Substitutions in a helical minibinder against RsfS

The target was the ribosomal silencing factor RsfS from Alphaproteobacteria.

Target sequence: MLNAQATEAASDVRPADHSDAGATANEIDPALVLETVQTVLDDNKAEDIVSFDLRNRTSVSDHMVICSGRSTTHVGALAEYMRQDLKKIGADIVAITGTGQGDWICVDANSVVVHIFRPEVRAYYQLEKMWDPKFDVNANANAA

Starting binder sequence: SSEEFKAFLKKFFKMLKRFKGPDKRLIEIAKQMLEVFFRRALRRAAGTDDPKEIDKIFETYLDFANKILERFKSN

Backbone model:
């Protein structure tokens, strides 16, 4: 399928920006990773933080966190602070991906995937609705 | 399945060739999101031998990818 099949993830051992060989021997508890992510985002004033538990869907992610930054610089700063704190707990940072414009950055910490958006980009994609229709139900269901 | 995924990629690249809207930034973001999600799907599929679990992983990816593509259908 892309001809590569099974990516041979092992040969792609270049996680994101660094390889901390000692820290990647075992998966860090996803709950600790999630807590670290949420704490970093809250401490650094990320806006509209939403978390989804996707474990029951056999999806490609155990947890997904979505938030907004006030500026392209803030989006970048949030990603960098998150990288630093995840490294401190030994989490596996698989990749940090973005366009270089600060309009969106995705931090893939293996068990938790974090999307950091500028608000206008977030509004366009509405990932919350795509991945968890329950979010829509909570937003306007049963106004009674 | 591998064949459904292959069909999706062909559709995705065809859509990208047609789309020339003013928001190339949004297209680039979509490409990067789909790549992240795909690489995650591959990594999870490589971590299991259960064919049913592998199928569900790629079904989830395909559902997400199709919803992203629907954002870019003309208008």
């Amino acid at each position: 399928m892309l001809n590569a099949q099974a990516t041979e993830a092992a040969s792609d051992v270049r996680p994101a920006d660094h390889s901390d060989a000692g820290a990647t021997a075992n998966e860090i508890d996803p709950a600790l990773v999630l807590e670290t992510v949420q704490t970093v985002l809250d401490d650094n004033k990320a806006e509209d933080i939403v978390s989804f538990d996707l474990r029951n869907r056999t999806s490609v992610s155990d947890h997904m966190v979505i938030c907004s930054g006030r500026s392209t610089t803030h989006v970048g700063a949030l990603a960098e602070y998150m990288r630093q704190d995840l490294k401190k707990i030994g989490a596996d940072i698989v990749a940090i991906t973005g366009t270089g414009q600060g309009d969106w950055i995705c931090v893939d910490a293996n068990s938790v995937v974090v999307h950091i958006f500028r608000p206008e980009v977030r509004a366009y994609y509405q990932l919350e609705k795509m991945w968890d229709p329950k979010f829509d139900v909570n937003a306007n269901a049963n106004a009674a | 399945s591998s064949e459904e995924f292959k069909a999706f990629l062909k559709k995705f690249f065809k859509m990208l060739k047609r789309f020339k809207g003013p928001d190339k930034r949004l297209i680039e973001i979509a490409k990067q999101m789909l790549e992240v999600f795909f690489r995650r799907a591959l990594r999870r599929a490589a971590g299991t031998d259960d064919p049913k679990e592998i199928d569900k992983i790629f079904e989830t990816y395909l559902d997400f990818a199709n919803k992203i593509l629907e954002r870019f259908k003309s208008n």

All structures and effects on binding were computed, so they are plausible estimates rather than measurements.

(1) The first round applied T60D in the binder's third helix, where the threonine only grazed target T58 and S59. The variant was predicted to bind better and became the working design. D60 rested against both residues and hydrogen-bonded to the side chain and backbone of target S59. A carboxylate probably suited the hydrogen-bond donors of this loop.

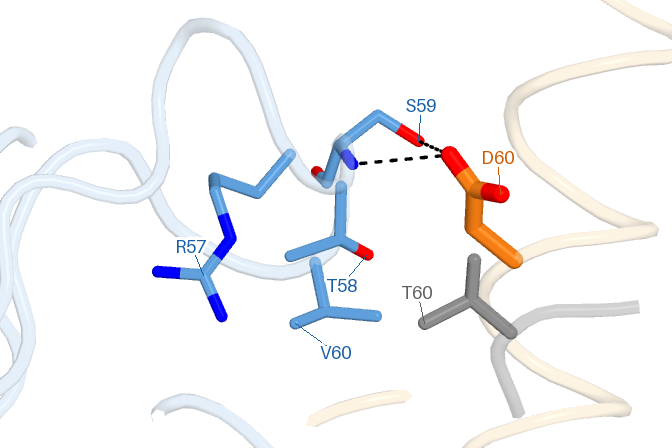
T60D beside target R57, T58, S59 and V60, with the old side chain in gray, the new one in orange and target residues in blue. Only one of the repeated predictions is pictured each time, with dashes for its possible hydrogen bonds; the text goes by what most predictions agree on, which may be fewer bonds.

(2) R44L+R71A replaced two arginines. R44, in helix 2, had bonded to the backbone of target S59 and formed a salt bridge with D62; R71, in helix 3, had hydrogen-bonded to target Y124, Y125 and Q126. The pair made predicted binding worse and was dropped. L44 scarcely reached the target, while A71 still lay against target Y124 and Y125. Lost polar contacts were the likely cost, though neither substitution was tested alone.

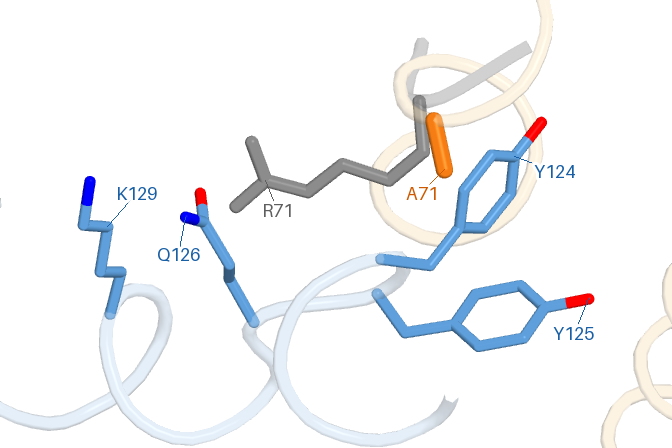
R71A beside target Y124, Y125, Q126 and K129.

(3) F72V shortened a helix 3 side chain that leaned on target Y124. Modelled binding moved neither up nor down appreciably, and F72 stayed. The valine only brushed target Y125, suggesting that the ring contributed little in this design.

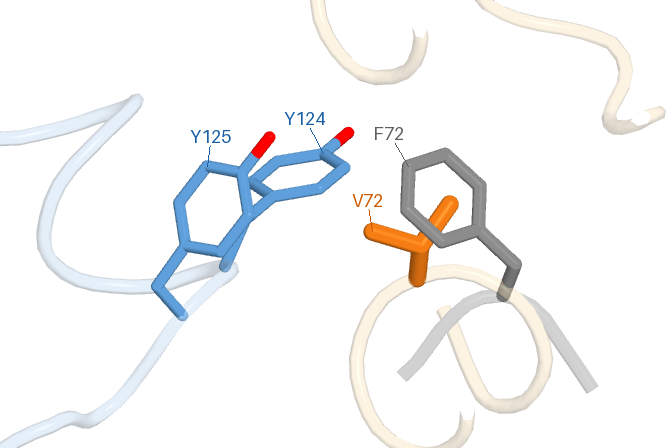
F72V beside target Y124 and Y125.

(4) A30L+F37V altered helix 2, where A30 adjoined target Y125 and F37 lay against target V60, M64, V113 and H115. With both applied, binding was expected to weaken greatly, and the variant was discarded. L30 preserved the alanine's contacts, but V37 reached only target V60. Valine probably underfilled this largely hydrophobic patch, although added bulk at binder position 30 may also have mattered.

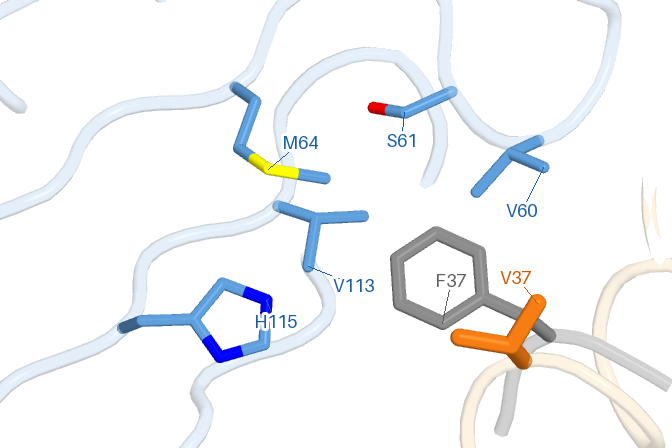
F37V among target V60, S61, M64, V113 and H115.

(5) R25F+E28R+K31R changed the early part of helix 2. R25 had formed a salt bridge with target D103, E28 had touched target T99, and K31 had no stable partner. The combination was computed to be roughly neutral for binding and was not adopted. F25 barely met the target and neither new arginine engaged it, so the lost contacts appeared dispensable.

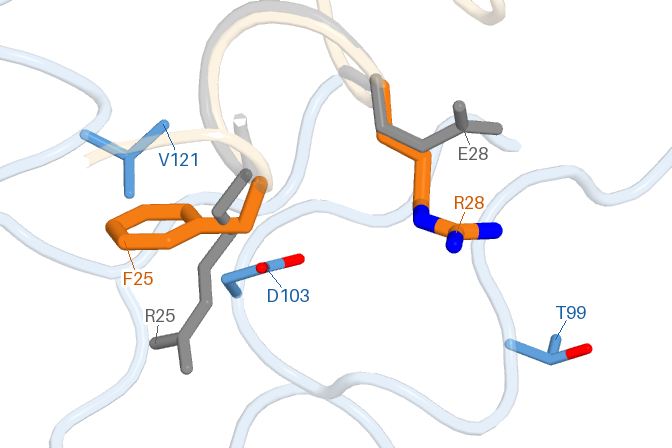
R25F+E28R near target T99, D103 and V121.

(6) I57F enlarged a helix 3 residue that skimmed target S59. The variant showed no predicted gain or loss, and I57 remained. F57 made fuller contact with that serine, but a small polar residue presumably offered a phenyl ring little hydrophobic surface.

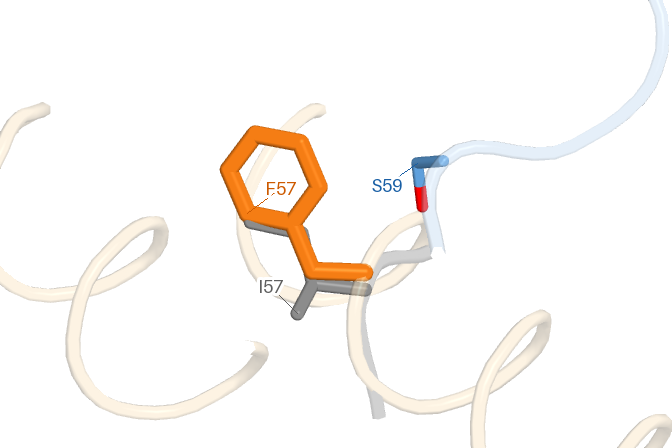
I57F beside target S59, with the old binder laid onto the new pose.

(7) R40N replaced a helix 2 arginine that bonded to the backbones of target V60 and N110, lay against V113 and formed a salt bridge with D108. The substitution made the design a poorer binder in the prediction and was rejected. N40 only grazed target V60, D108 and V113. Asparagine apparently lacked the reach and charge to sustain the network.

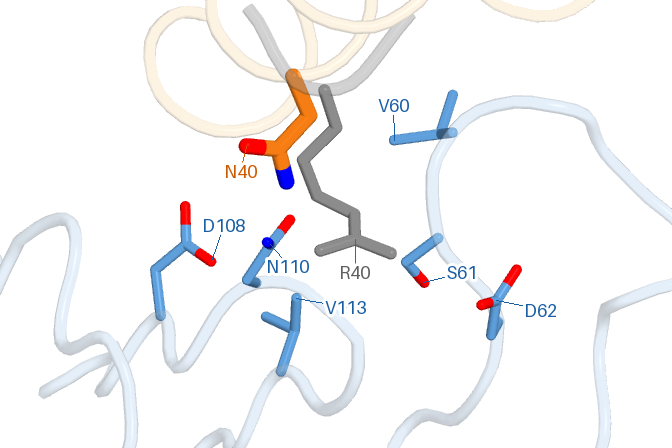
R40N among target V60, D108, N110 and V113.

(8) F13Y+R39Q changed residues in helices 1 and 2 that had no persistent contact with the target. Computed binding stayed about level with that of the working design, which was retained. Neither replacement engaged the target, which probably explained the indifference.

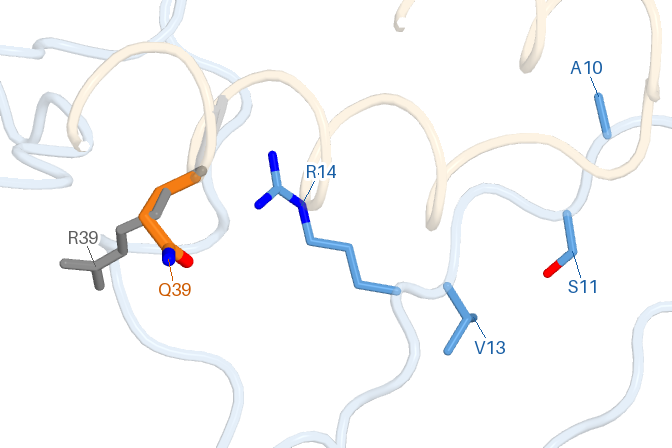
R39Q with target A10, S11, V13 and R14.

(9) M33N+E35L altered the middle of helix 2. M33 had nestled among target W104, H115, F117 and L127, whereas E35 had no regular partner. Binding was predicted to weaken sharply, and the pair was dropped. The binder shifted on the target, N33 hydrogen-bonded to target T97 and the W104 backbone, and L35 made no lasting contact. The new bonds probably could not repay the lost hydrophobic packing, though an effect of E35L was not excluded.

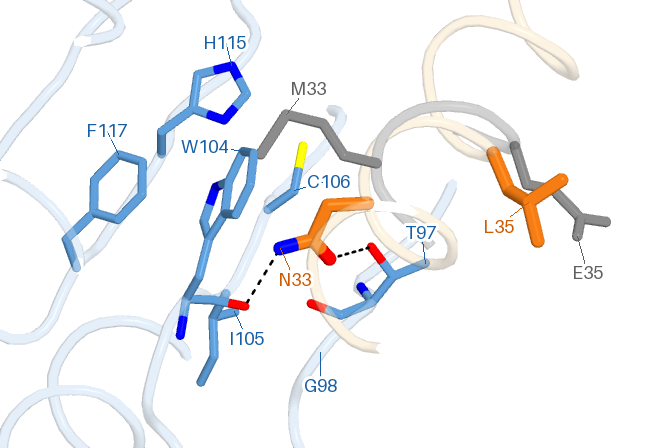
M33N+E35L near target T97, W104, C106, H115 and F117.

(10) R25K+R39E exchanged the arginine paired with target D103 and another that lacked a target partner. The change was essentially neutral for modelled binding and was not carried forward. K25 only skimmed target Q101 and D103, and E39 remained unengaged. As in round 5, the salt bridge seemed to matter little.

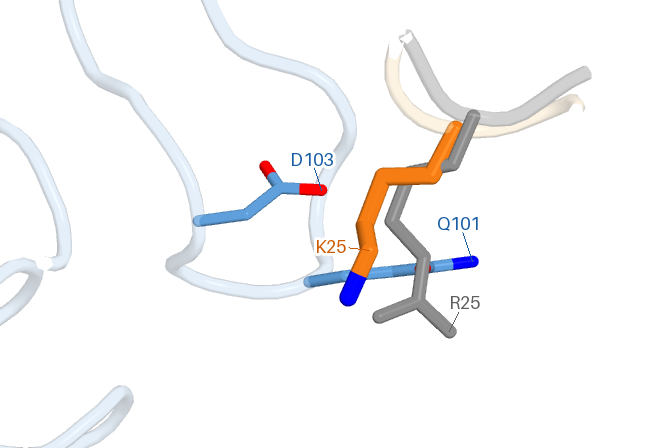
R25K beside target Q101 and D103.

(11) A30G+F37Y+N75G changed the alanine beside target Y125, the phenylalanine on target V60, M64, V113 and H115, and the binder's free terminal residue. The variant was predicted to bind better and became the working design. Y37 kept most of the aromatic packing and added a hydrogen bond to target H115. G30 retained a backbone hydrogen bond to target Y125, and G75 brushed target Y124. The tyrosine hydroxyl offered a plausible explanation, but its contribution was not separated from those of the glycines.

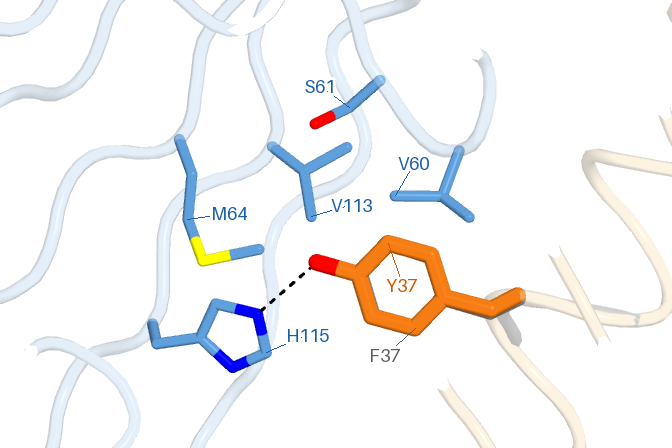
F37Y among target V60, S61, M64, V113 and H115.

(12) I29V trimmed a helix 2 residue lying against target W104, V121 and Y125. It made no clear difference to predicted binding, and I29 stayed. Valine reached the same partners, so a slightly smaller branched side chain appeared sufficient.

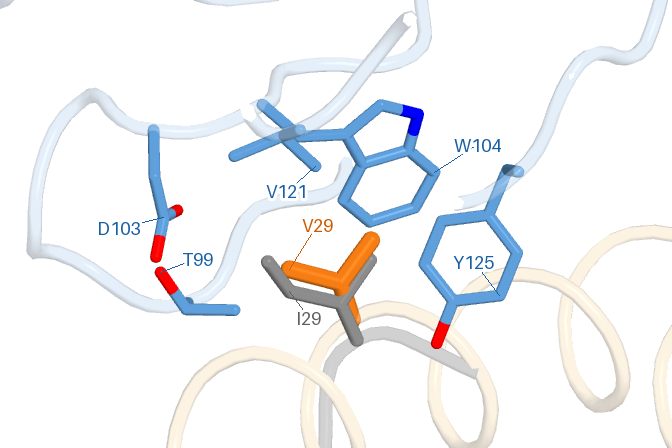
I29V among target T99, D103, W104, V121 and Y125.

(13) V36F+F64K+R71L spanned helices 2 and 3. V36 had touched target T97 and C106, F64 target M130 and W131, and R71 target Y124 through Q126. Modelled binding fell steeply, and the working design stood. F36 spread across more of the target's strands, K64 bonded to the backbone of target M130 while still touching W131, and L71 met target M130 but lost the bond to Q126. Crowding by F36 or the charge of K64 on a hydrophobic surface may have been responsible; the round could not apportion the loss.

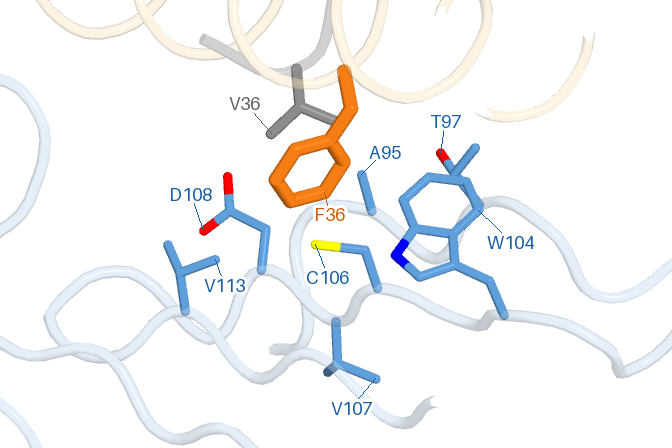
V36F against target A95, T97, C106, V107, D108 and V113.

(14) Q32G+R71A removed a helix 2 glutamine resting on target T97 and W104, along with the arginine at target Y124 through Q126. With both applied, binding was expected to strengthen, and the variant became the working design. G32 barely met target W104, and A71 lay against target Y125. Elsewhere, binder E28, I29 and F64 gained contacts with target T99, D103 and M64, respectively. Smaller side chains may have let the helices settle more favorably, though neither substitution could be credited alone. The result also suggested that R44L had been the costlier change in round 2.

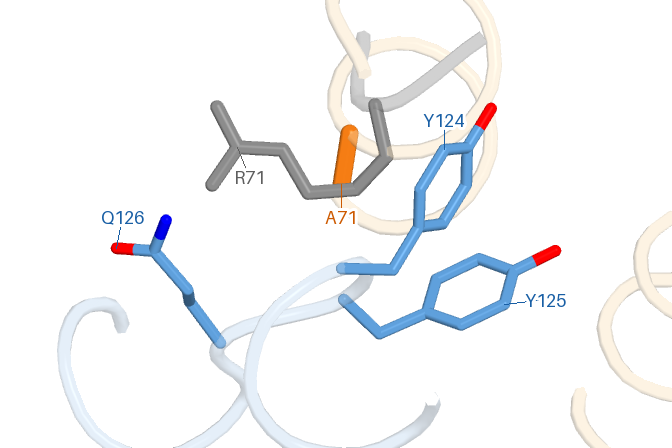
R71A beside target Y124, Y125 and Q126.

(15) L26P+I29V+F72V changed L26 and F72, both in contact with target Y124 and Y125, and I29, which now touched target T99, D103, W104, V121 and Y125. The combination was a large loss for predicted binding and was discarded. P26 kept the leucine's contacts, V29 lost target T99 and D103, and V72 no longer packed against target Y124. Because each valine had been tolerated in an earlier design, distortion of helix 2 by proline was the likeliest cause, although a joint effect remained possible.

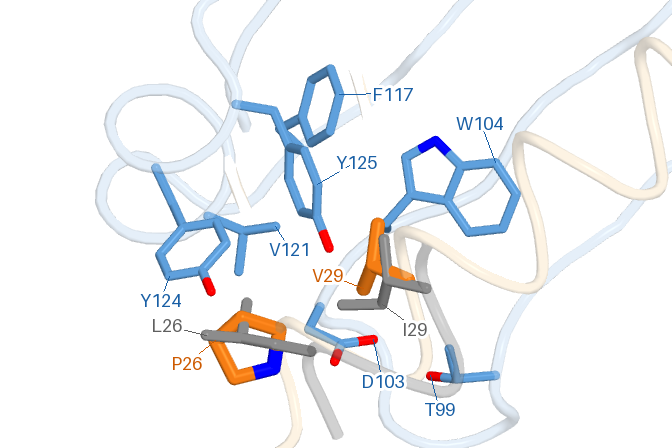
L26P+I29V near target T99, D103, W104, V121, Y124 and Y125.

(16) I29V+D55K again shortened the isoleucine beside target W104 and reversed a charge in helix 3 that had no stable target contact. The variant brought no computed gain or loss and was not adopted. V29 kept every partner except target D103, and K55 stayed unengaged. This further suggested that I29V alone had not caused the preceding loss.

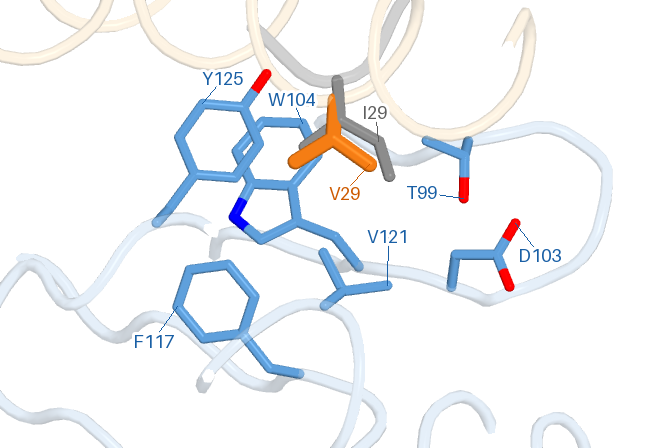
I29V among target T99, D103, W104, F117, V121 and Y125.

(17) I27T+Y61H replaced a helix 2 isoleucine with no consistent target contact and a helix 3 tyrosine that grazed target V60. The pair made predicted binding far worse and was rejected. T27 remained off the interface and H61 rested on target V60. Several peripheral contacts disappeared, and binder R25 came near the like-charged target R118. Contacts at the substituted sites did not explain so large a loss; the more polar residues may have disturbed the binder's own packing.

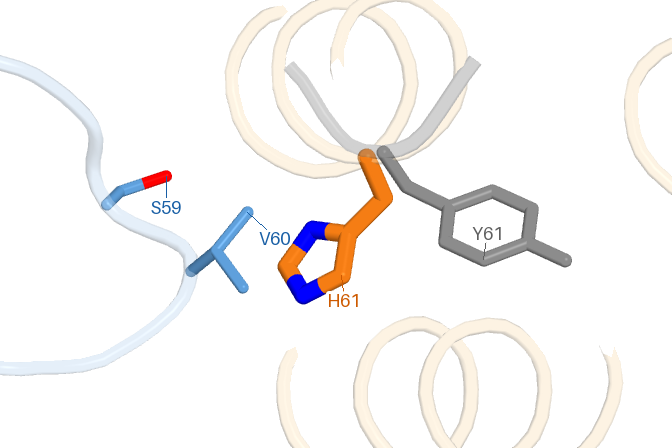
Y61H beside target S59 and V60.

The best design was that of round 14, carrying A30G+Q32G+F37Y+T60D+R71A+N75G. It was predicted to bind far better than the starting design, and its interface was modelled with confidence.

Final binder sequence: SSEEFKAFLKKFFKMLKRFKGPDKRLIEIGKGMLEVYFRRALRRAAGTDDPKEIDKIFEDYLDFANKILEAFKSG

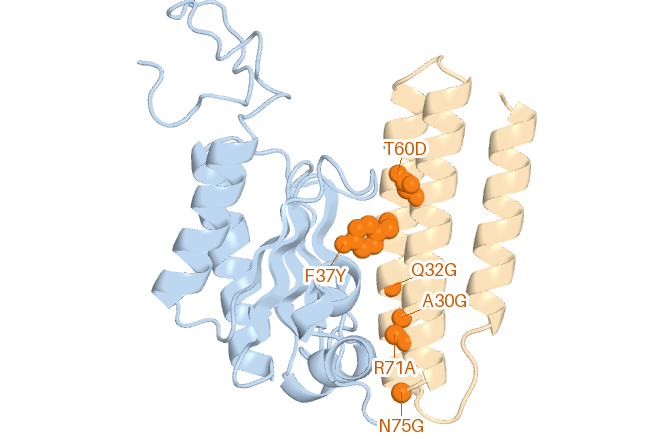
The final complex, with the target in pale blue, the binder in pale orange and side chains that differ from the start as orange spheres.

Overall, the predictions favored a hydrophobic face on binder helices 2 and 3. It comprised isoleucine or valine at position 29, against target W104, V121 and Y125; methionine at 33, against target W104, H115 and L127; and an aromatic ring at 37, where tyrosine could also bond to target H115. The best design kept a compact valine at 36 and a phenylalanine at 64, over target M130 and W131. The favored polar anchors were arginine at 40, reaching target D108 and nearby backbone, aspartate at 60, bonding to target S59, and probably arginine at 44. Small residues at binder positions 30, 32 and 71 were favored in combination, whereas the salt bridge from binder R25 appeared optional.

The predictions disfavored exchanging binder R40 for a short neutral residue. On the less certain evidence of combined substitutions, they also argued against a polar residue at binder position 33, a small one at 37, bulk at 30 or 36, charge at 64, proline at 26, and more polar replacements for I27 and Y61.